Side-chain changes in a minibinder against an anti-sigma factor antagonist

An arginine stands at the edge of a largely nonpolar, helical patch on the target, an anti-sigma factor antagonist from an unclassified Spirochaetota bacterium. A 92-residue minibinder is modelled against this patch through its first and fourth helices. All structures here, and all verdicts on whether a change helps, harms or maintains binding, come from computation rather than measurement.

Target sequence: MVMRMKVSSEKKEKYTLISVKGTLSIENISPFEALLNKTVEEKSHILIDLSELTFIDSSSLGIIVVYFTKSERNERNFALLNVNPDIMQMFRITGLDKRIKIFRDDREAEAALGLGS

Starting binder: MDKEKEEAAIEFRSIINRVLGNGGKASFKEFKEEFKEMMSKFEDLVSDAEKKLLSKLINAMSDYVENDDDDYEEIIRLMFRVLGLFVEELKQ

The two are predicted to dock like this:
């Protein structure tokens, strides 16, 4: 059986939290991209919880970069949370760990980005 | 791991990082030539179908340089699809 991807979002007072579970690949990315697009159109700050992400392909990394650059153009924060070592390796190989902010958890991100309530 | 694919991935990562750090149209002229040179060097690593993807990237960069259109998203998407041709070997 092929493990499926699940995505959800939660609107907070100062940002939207997007959570991804499972695997991200070009074949299953559409629901995640749709949430990213909606959230960017709303001009919301975005935190993405990757704690339950087990695999990401390079096309999916590209999608993350596209919406990161859109958020920067909107002068909104875009950050990743809970990136495990295997997924972090993908960000390091592409150098994205130096461009996109990565935090251990939502509390650290909220403090660093001024998004706490 | 295929060492030639790893070398290609390293070169693509270098170019991608410079594109993300330098969004100006003059820089994209240089990036286009670098992608062409790299494609020639690693041509045997990819299928004919995958070569079409490389050509799409080169064309998108050319269009971005010549037009005021905002094709930056398409270039990003294509760059990471091209990178994917060479990084699969990093997974076990």
């Amino acid at each position: 059986m092929v493990m499926r991807m699940k995505v959800s979002s939660e609107k907070k007072e100062k940002y939207t939290l997007i959570s991804v579970k499972g695997t991200l690949s070009i074949e299953n990315i559409s629901p995640f991209e749709a949430l990213l697009n909606k959230t960017v159109e709303e001009k919301s700050h975005i935190l993405i919880d990757l704690s339950e992400l087990t695999f990401i392909d390079s096309s999916s990394l590209g999608i993350i970069v596209v919406y990161f650059t859109k958020s920067e153009r909107n002068e909104r924060n875009f950050a990743l949370l809970n990136v495990n070592p295997d997924i972090m390796q993908m960000f390091r190989i592409t150098g994205l760990d130096k461009r996109i902010k990565i935090f251990r958890d939502d509390r650290e991100a909220e403090a660093a980005l001024g998004l706490g309530s | 791991m295929d060492k030639e694919k790893e070398e290609a991935a390293i070169e693509f990562r270098s170019i991608i990082n410079r594109v993300l750090g330098n969004g100006g149209k003059a820089s994209f002229k240089e990036f286009k030539e670098e992608f062409k040179e790299m494609m020639s060097k690693f041509e045997d690593l990819v299928s004919d179908a995958e070569k079409k993807l490389l050509s799409k990237l080169i064309n998108a960069m050319s269009d971005y340089v010549e037009n005021d259109d905002d094709d930056y998203e398409e270039i990003i998407r294509l760059m990471f699809r091209v990178l994917g041709l060479f990084v699969e070997e990093l997974k076990q």

Each variant is made from and compared with the baseline, the best design up to that point. Changes always refer to binder residues.

The first variant is Arg13→Lys/Phe80→Met. Arg13, in helix 1, hydrogen-bonds to the backbone of target Ile93 and lies against Ile93 and Thr94. Phe80, in helix 4, sits among target Leu61, Gly62, Val65, Thr94 and Leu96. The variant is a far poorer predicted binder, with no reliable placement on the target. Methionine may fill the patch less well than a ring, and lysine has fewer hydrogen-bond donors, but their effects cannot be separated.

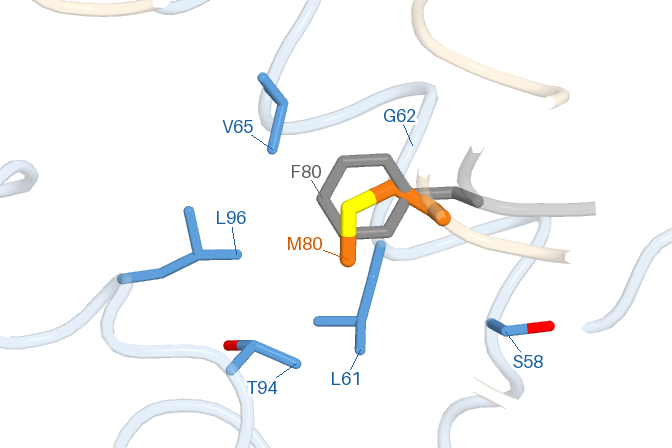
Phe80→Met near target Leu61, Gly62, Val65 and Leu96, with the old side chain gray, the new one orange and target residues blue. Here and below, any dashes link polar atoms that lie close in one sampled model; the text follows the consensus of the predictions, so the two can differ.

Leu20→Phe enlarges a helix 1 residue that rests on target Val65 and Arg99. Predicted binding is about the same, and the baseline stays. Phe20 gives up that packing and makes a backbone hydrogen bond to Arg99, while binder Ile76 and Val87 reach target Gly62 and Met90. The gains and losses may cancel.

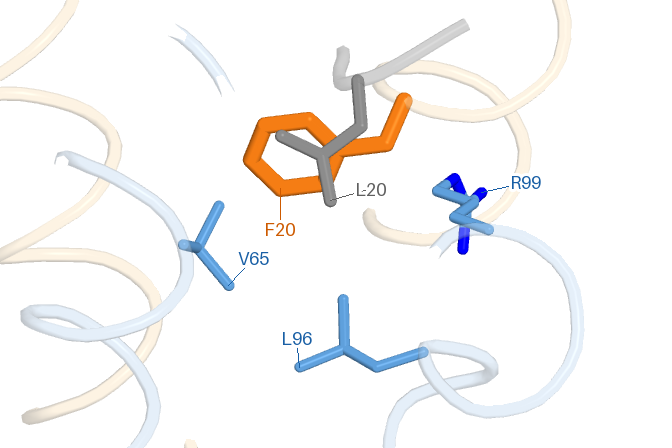
Leu20→Phe with target Val65, Leu96 and Arg99.

Gly21→Glu/Ile76→Ala alters a helix 1 glycine that grazes target Arg99 and a helix 4 isoleucine that covers target Val65 and Val66. The result is a much poorer predicted binder, and its docking is uncertain. Alanine probably leaves the valines poorly covered, though the glutamate may contribute.

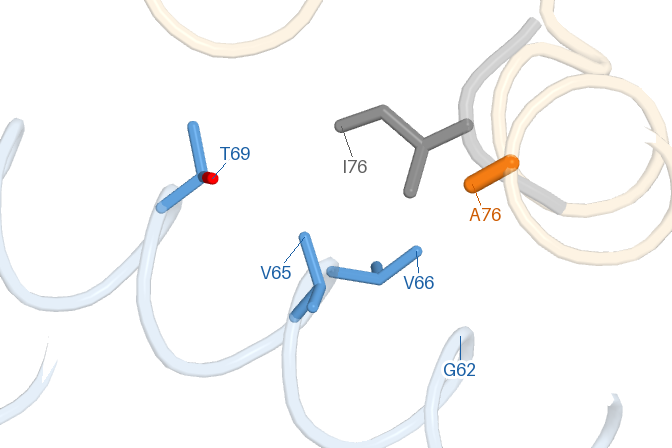
Ile76→Ala with target Gly62, Val65, Val66 and Thr69.

In Asn17→Lys/Arg77→Met, the original helix 1 asparagine has a backbone hydrogen bond to target Arg99, and the helix 4 arginine forms a salt bridge with target Glu33. This too is a far poorer predicted binder, without a dependable bound arrangement. Lysine brings positive charge toward Arg99 and methionine cannot make the salt bridge, so either could be responsible.

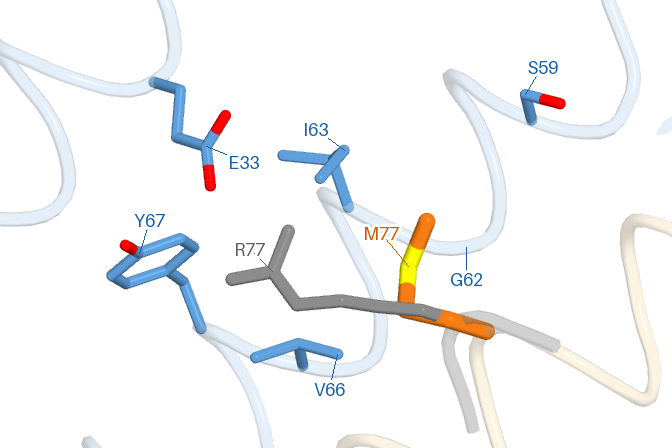
Arg77→Met with target Glu33, Ile63, Val66 and Tyr67.

Leu20→Gln/Ile76→Met replaces both the leucine against target Val65 and Arg99 and the isoleucine against Val65 and Val66. The pair makes a much poorer predicted binder whose position is unresolved. A polar amide and a more flexible chain may together weaken the nonpolar cover over Val65.

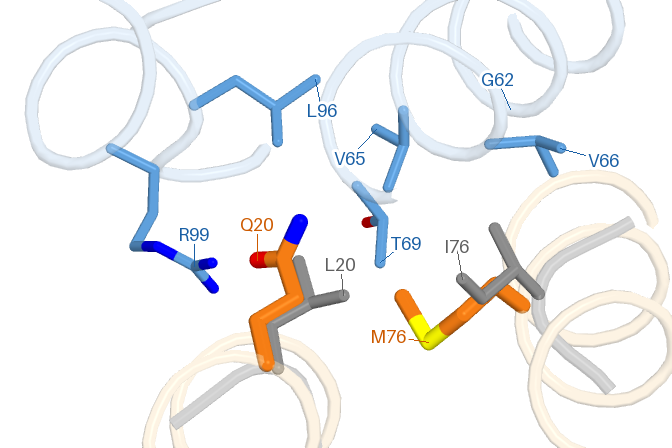
Leu20→Gln/Ile76→Met with target Val65, Val66 and Arg99.

Gly23→Gln adds a side chain at a loop position with no consistent target contact. The variant is a better predicted binder and becomes the baseline. Gln23 only brushes target Thr69 and Arg73, but binder Glu73 gains a salt bridge to that arginine and binder Arg77 now touches target Val66. The benefit may come from a small adjustment across the interface.

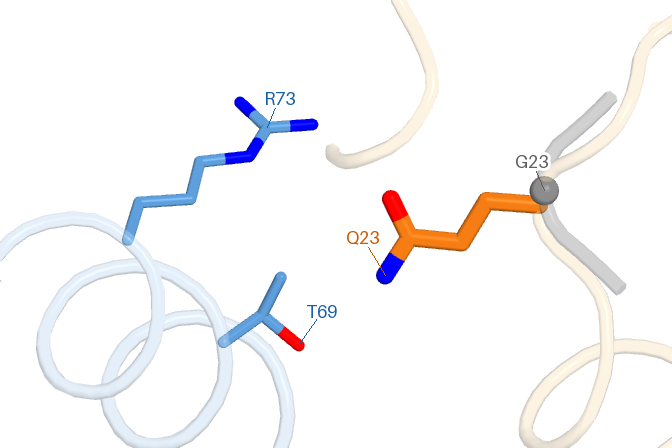
Gly23→Gln with target Thr69 and Arg73.

Phe80→Pro removes the ring that, in this baseline, lies on target Leu61, Gly62, Val65 and Leu96. It yields a far poorer predicted binder that cannot be placed with confidence. Proline offers much less nonpolar surface and lacks the backbone hydrogen a helix needs, so both the packing and helix 4 itself probably suffer.

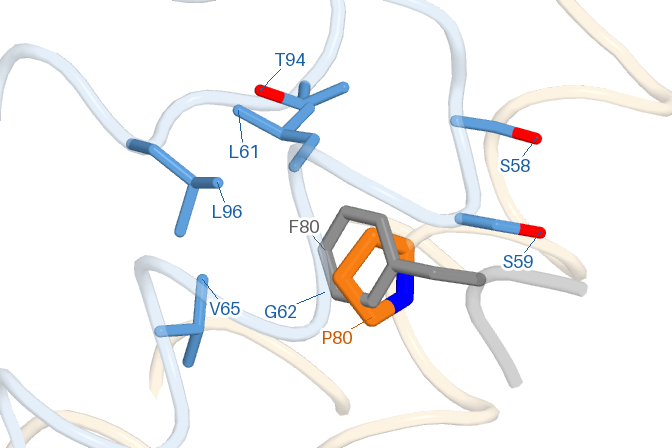
Phe80→Pro with target Leu61, Gly62, Val65 and Leu96.

Arg13→Phe/Leu20→Thr changes helix 1 where the arginine leans on target Ile93 and Thr94 and the leucine on Val65 and Arg99. The design is a much poorer predicted binder, with no trustworthy model of the complex. Phenylalanine lacks arginine's polar tip, and threonine is shorter and more polar than leucine; either might unsettle this edge.

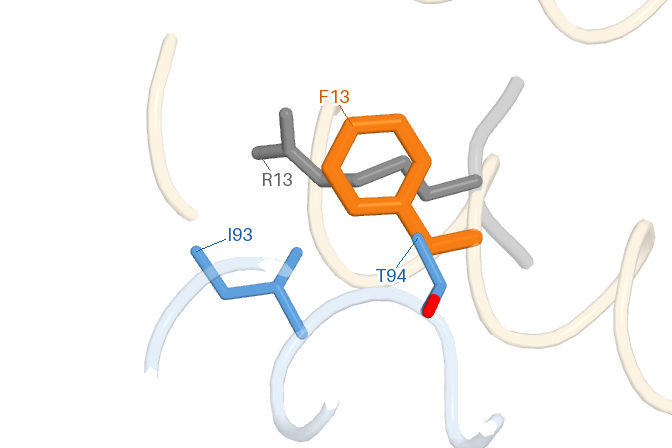
Arg13→Phe with target Ile93 and Thr94.

Arg13→Glu/Phe80→His reverses the charge beside target Ile93 and Thr94 and swaps the ring on Leu61, Gly62, Val65 and Leu96. Again the variant is a far poorer predicted binder with no settled placement. Glutamate cannot donate a hydrogen bond to a backbone carbonyl, and histidine is likely too polar for the patch, although neither is tested alone.

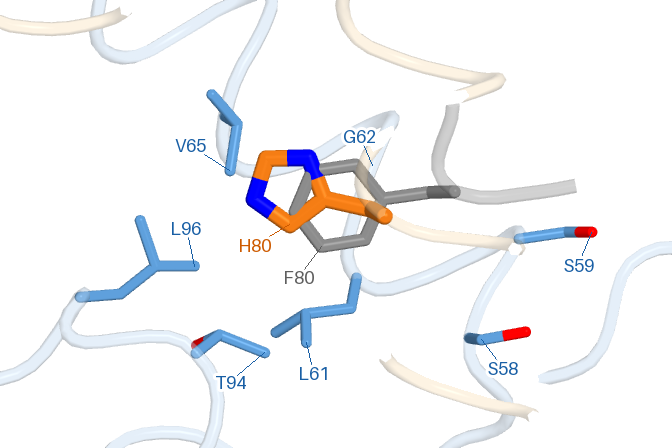
Phe80→His with target Leu61, Gly62, Val65 and Leu96.

Asn17→His/Gly21→Asp involves neighbors one turn apart in helix 1: the asparagine hydrogen-bonds to target Arg99, and the glycine just reaches it. Together they give a better predicted binder, and both are carried forward. His17 keeps the bonds to Arg99, lies against it and target Gly95, and bonds to the backbone of target Thr94. Asp21 forms a salt bridge with Arg99. Elsewhere, binder Gln23 bonds to target Arg73, the backbone of Phe80 bonds to target Ser58, and Leu83 meets target Thr94. Binder Arg13 stops packing against Ile93, and the earlier gains at binder Glu73 and Arg77 lapse. Fuller engagement of Arg99 plausibly outweighs these losses.

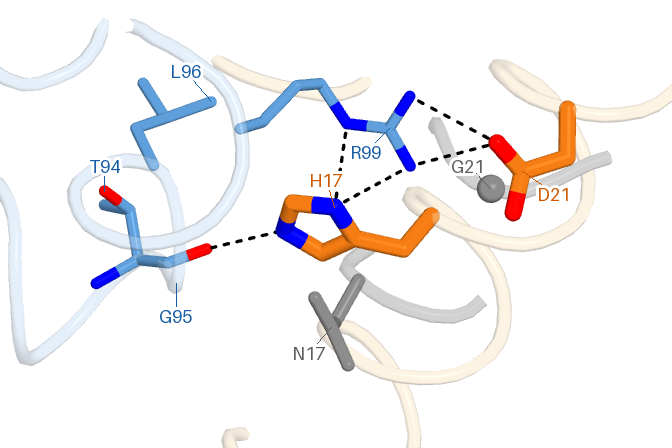
Asn17→His/Gly21→Asp with target Thr94, Gly95 and Arg99.

Arg77→Lys exchanges the basic residue that pairs with target Glu33 and touches Ile63. The variant is neither a better nor a poorer predicted binder and is not retained. Lys77 keeps both interactions and adds contact with target Val66, suggesting that either long, positive side chain can serve.

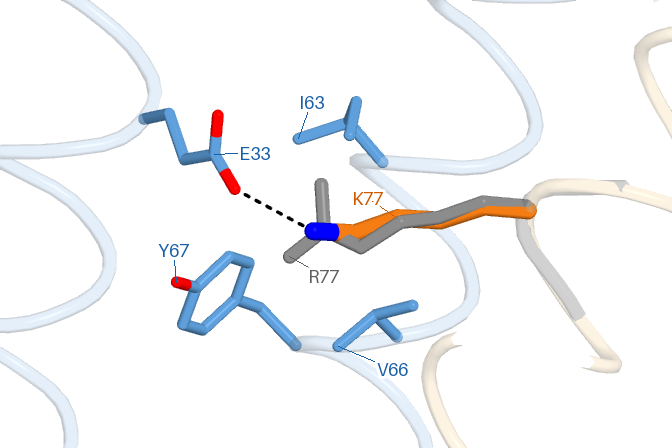
Arg77→Lys with target Glu33, Ile63 and Val66.

Asp21→Ser takes the charge off the residue salt-bridged to target Arg99. The outcome is a poorer predicted binder. Serine still hydrogen-bonds to the arginine, but a neutral hydroxyl appears to be a weaker partner than a carboxylate. This single change supports a contribution from Asp21 itself.

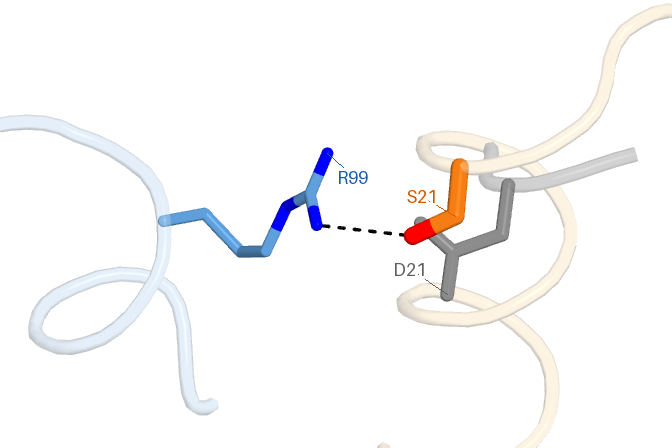
Asp21→Ser with target Arg99.

Ala26→Glu/Ile58→Leu falls in helices 2 and 3, at positions with no regular contact with the target. This is a better predicted binder and the new baseline. Neither new residue engages the target, so contacts do not explain the gain. An effect on the binder's own fold is possible, since leucine generally suits helices better than isoleucine, but neither change can be credited alone.

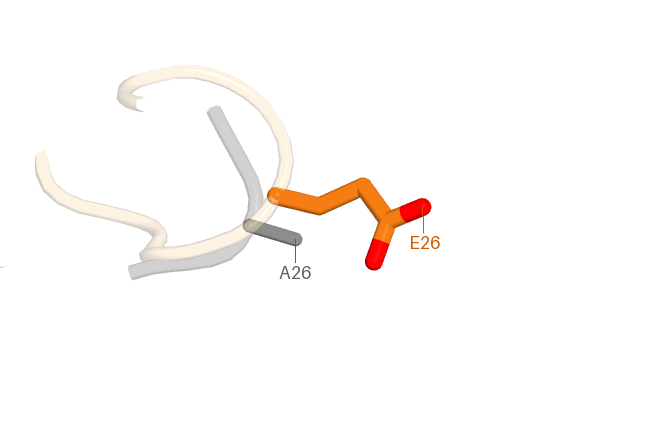
Ala26→Glu, with no target residue close enough to draw.

Val46→Leu/Arg77→Lys combines a loop position off the interface with the arginine that meets target Glu33 and Ile63. Predicted binding is essentially unchanged, and the baseline holds. Leu46 makes no lasting target contact, while Lys77 again preserves the arginine's interactions and reaches Val66, consistent with charge and length mattering most there.

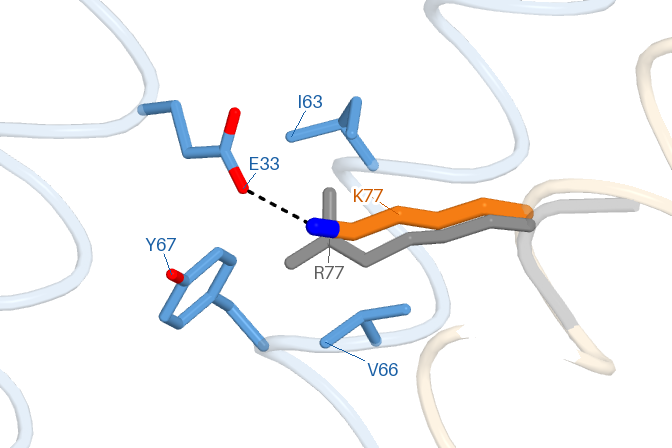
Arg77→Lys with target Glu33, Ile63, Val66 and Tyr67.

Lys91→Ala shortens a residue at the end of helix 4 that now rests against target Ile93. It gives a poorer predicted binder. Ala91 loses the contact, and the binder docks differently. The lysine's long hydrocarbon stem may help hold this end of the helix in place.

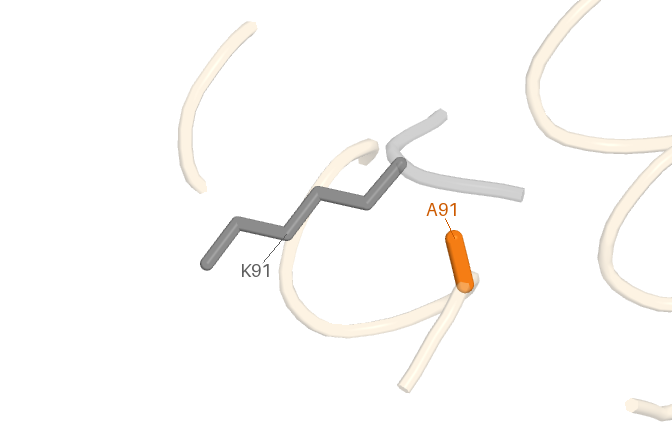
Lys91→Ala, with the old binder laid onto the new pose and no target residue close enough to draw.

Glu33→Lys/Tyr64→Leu alters helices 2 and 3 of the binder, where neither original residue is in sustained contact with the target. The variant is a far poorer predicted binder. It sits in a different position, with Leu64 against target Thr69 and Lys33 still unengaged. No direct contact of these residues is lost, so the charge reversal or the missing ring may act through the binder's fold.

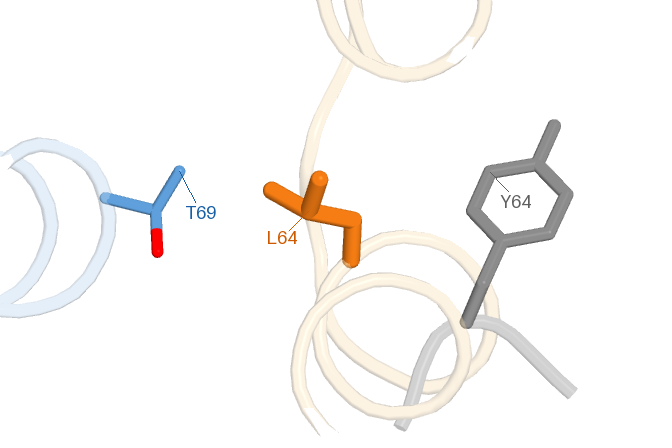
Tyr64→Leu with target Thr69, the old binder laid onto the new pose.

Asn67→Ala trims a binder loop residue that has no steady partner on the target. The design is an equivalent predicted binder and is not adopted. Alanine also stays out of the interface, and the loop apparently tolerates losing the amide.

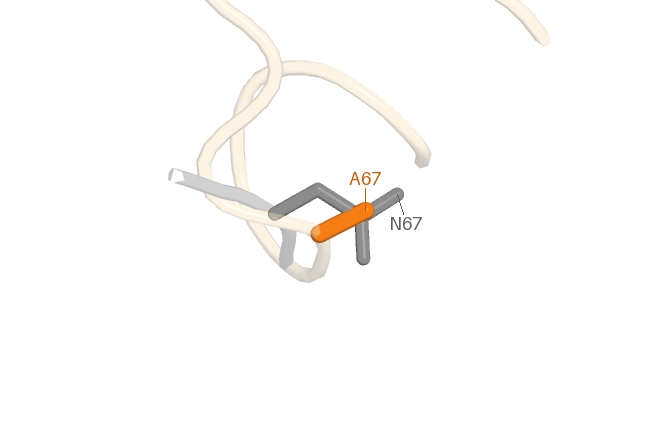
Asn67→Ala, with no target residue close enough to draw.

Glu73→Asp shortens a helix 4 acid that lies against target Val66 and Lys70 and forms a salt bridge with the lysine. Predicted binding holds about level, so the glutamate stays. Asp73 keeps the salt bridge and the Val66 contact but no longer packs along Lys70, which suggests that charge matters more than length here.

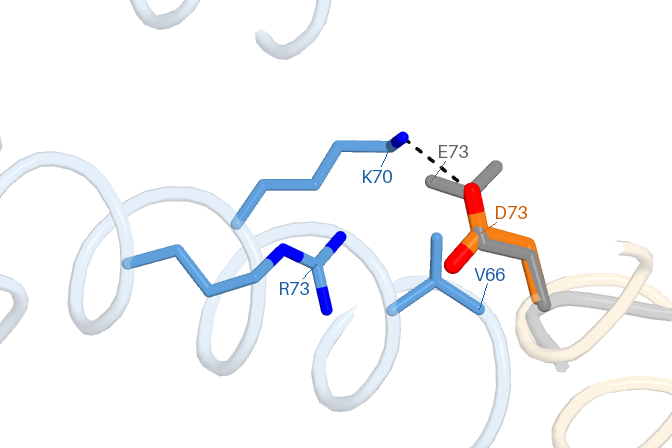
Glu73→Asp with target Val66, Lys70 and Arg73.

The best design carries Asn17→His/Gly21→Asp/Gly23→Gln/Ala26→Glu/Ile58→Leu. It is a far better predicted binder than the starting design, and its interface is modelled with confidence.

Best design: MDKEKEEAAIEFRSIIHRVLDNQGKESFKEFKEEFKEMMSKFEDLVSDAEKKLLSKLLNAMSDYVENDDDDYEEIIRLMFRVLGLFVEELKQ

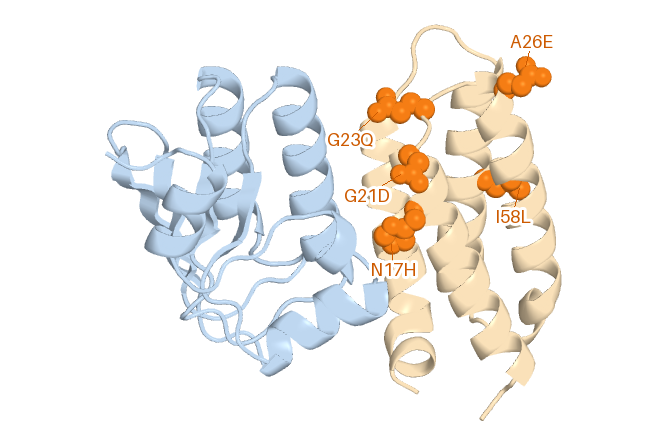
The final complex, with the target pale blue, the binder pale orange and side chains that differ from the start as orange spheres.

Against this target, the predictions favor a nonpolar center flanked by matched charges. Binder Phe80 covers target Leu61, Gly62, Val65 and Leu96, Ile76 covers Val65 and Val66, and position 20 accepts leucine or phenylalanine. Leu83, Val87 and Lys91 extend the packing to target Thr94, Met90 and Ile93. At the rim, the models favor aspartate at binder position 21 for target Arg99, with histidine at 17 beside it, and Arg13 bonds to the target's Ile93 backbone. Either acid serves at binder position 73 opposite target Lys70, and arginine or lysine at 77 opposite target Glu33. Glutamine is preferred to glycine at 23, and Glu26 with Leu58 helps from outside the interface.

The predictions disfavor proline at 80, serine at 21 and alanine at 91. On evidence from paired changes only, they also argue against replacing Arg13 or Ile76, putting polar residues at 20 or 80, placing lysine at 17, removing the charge at 77, and altering binder Glu33 and Tyr64 together.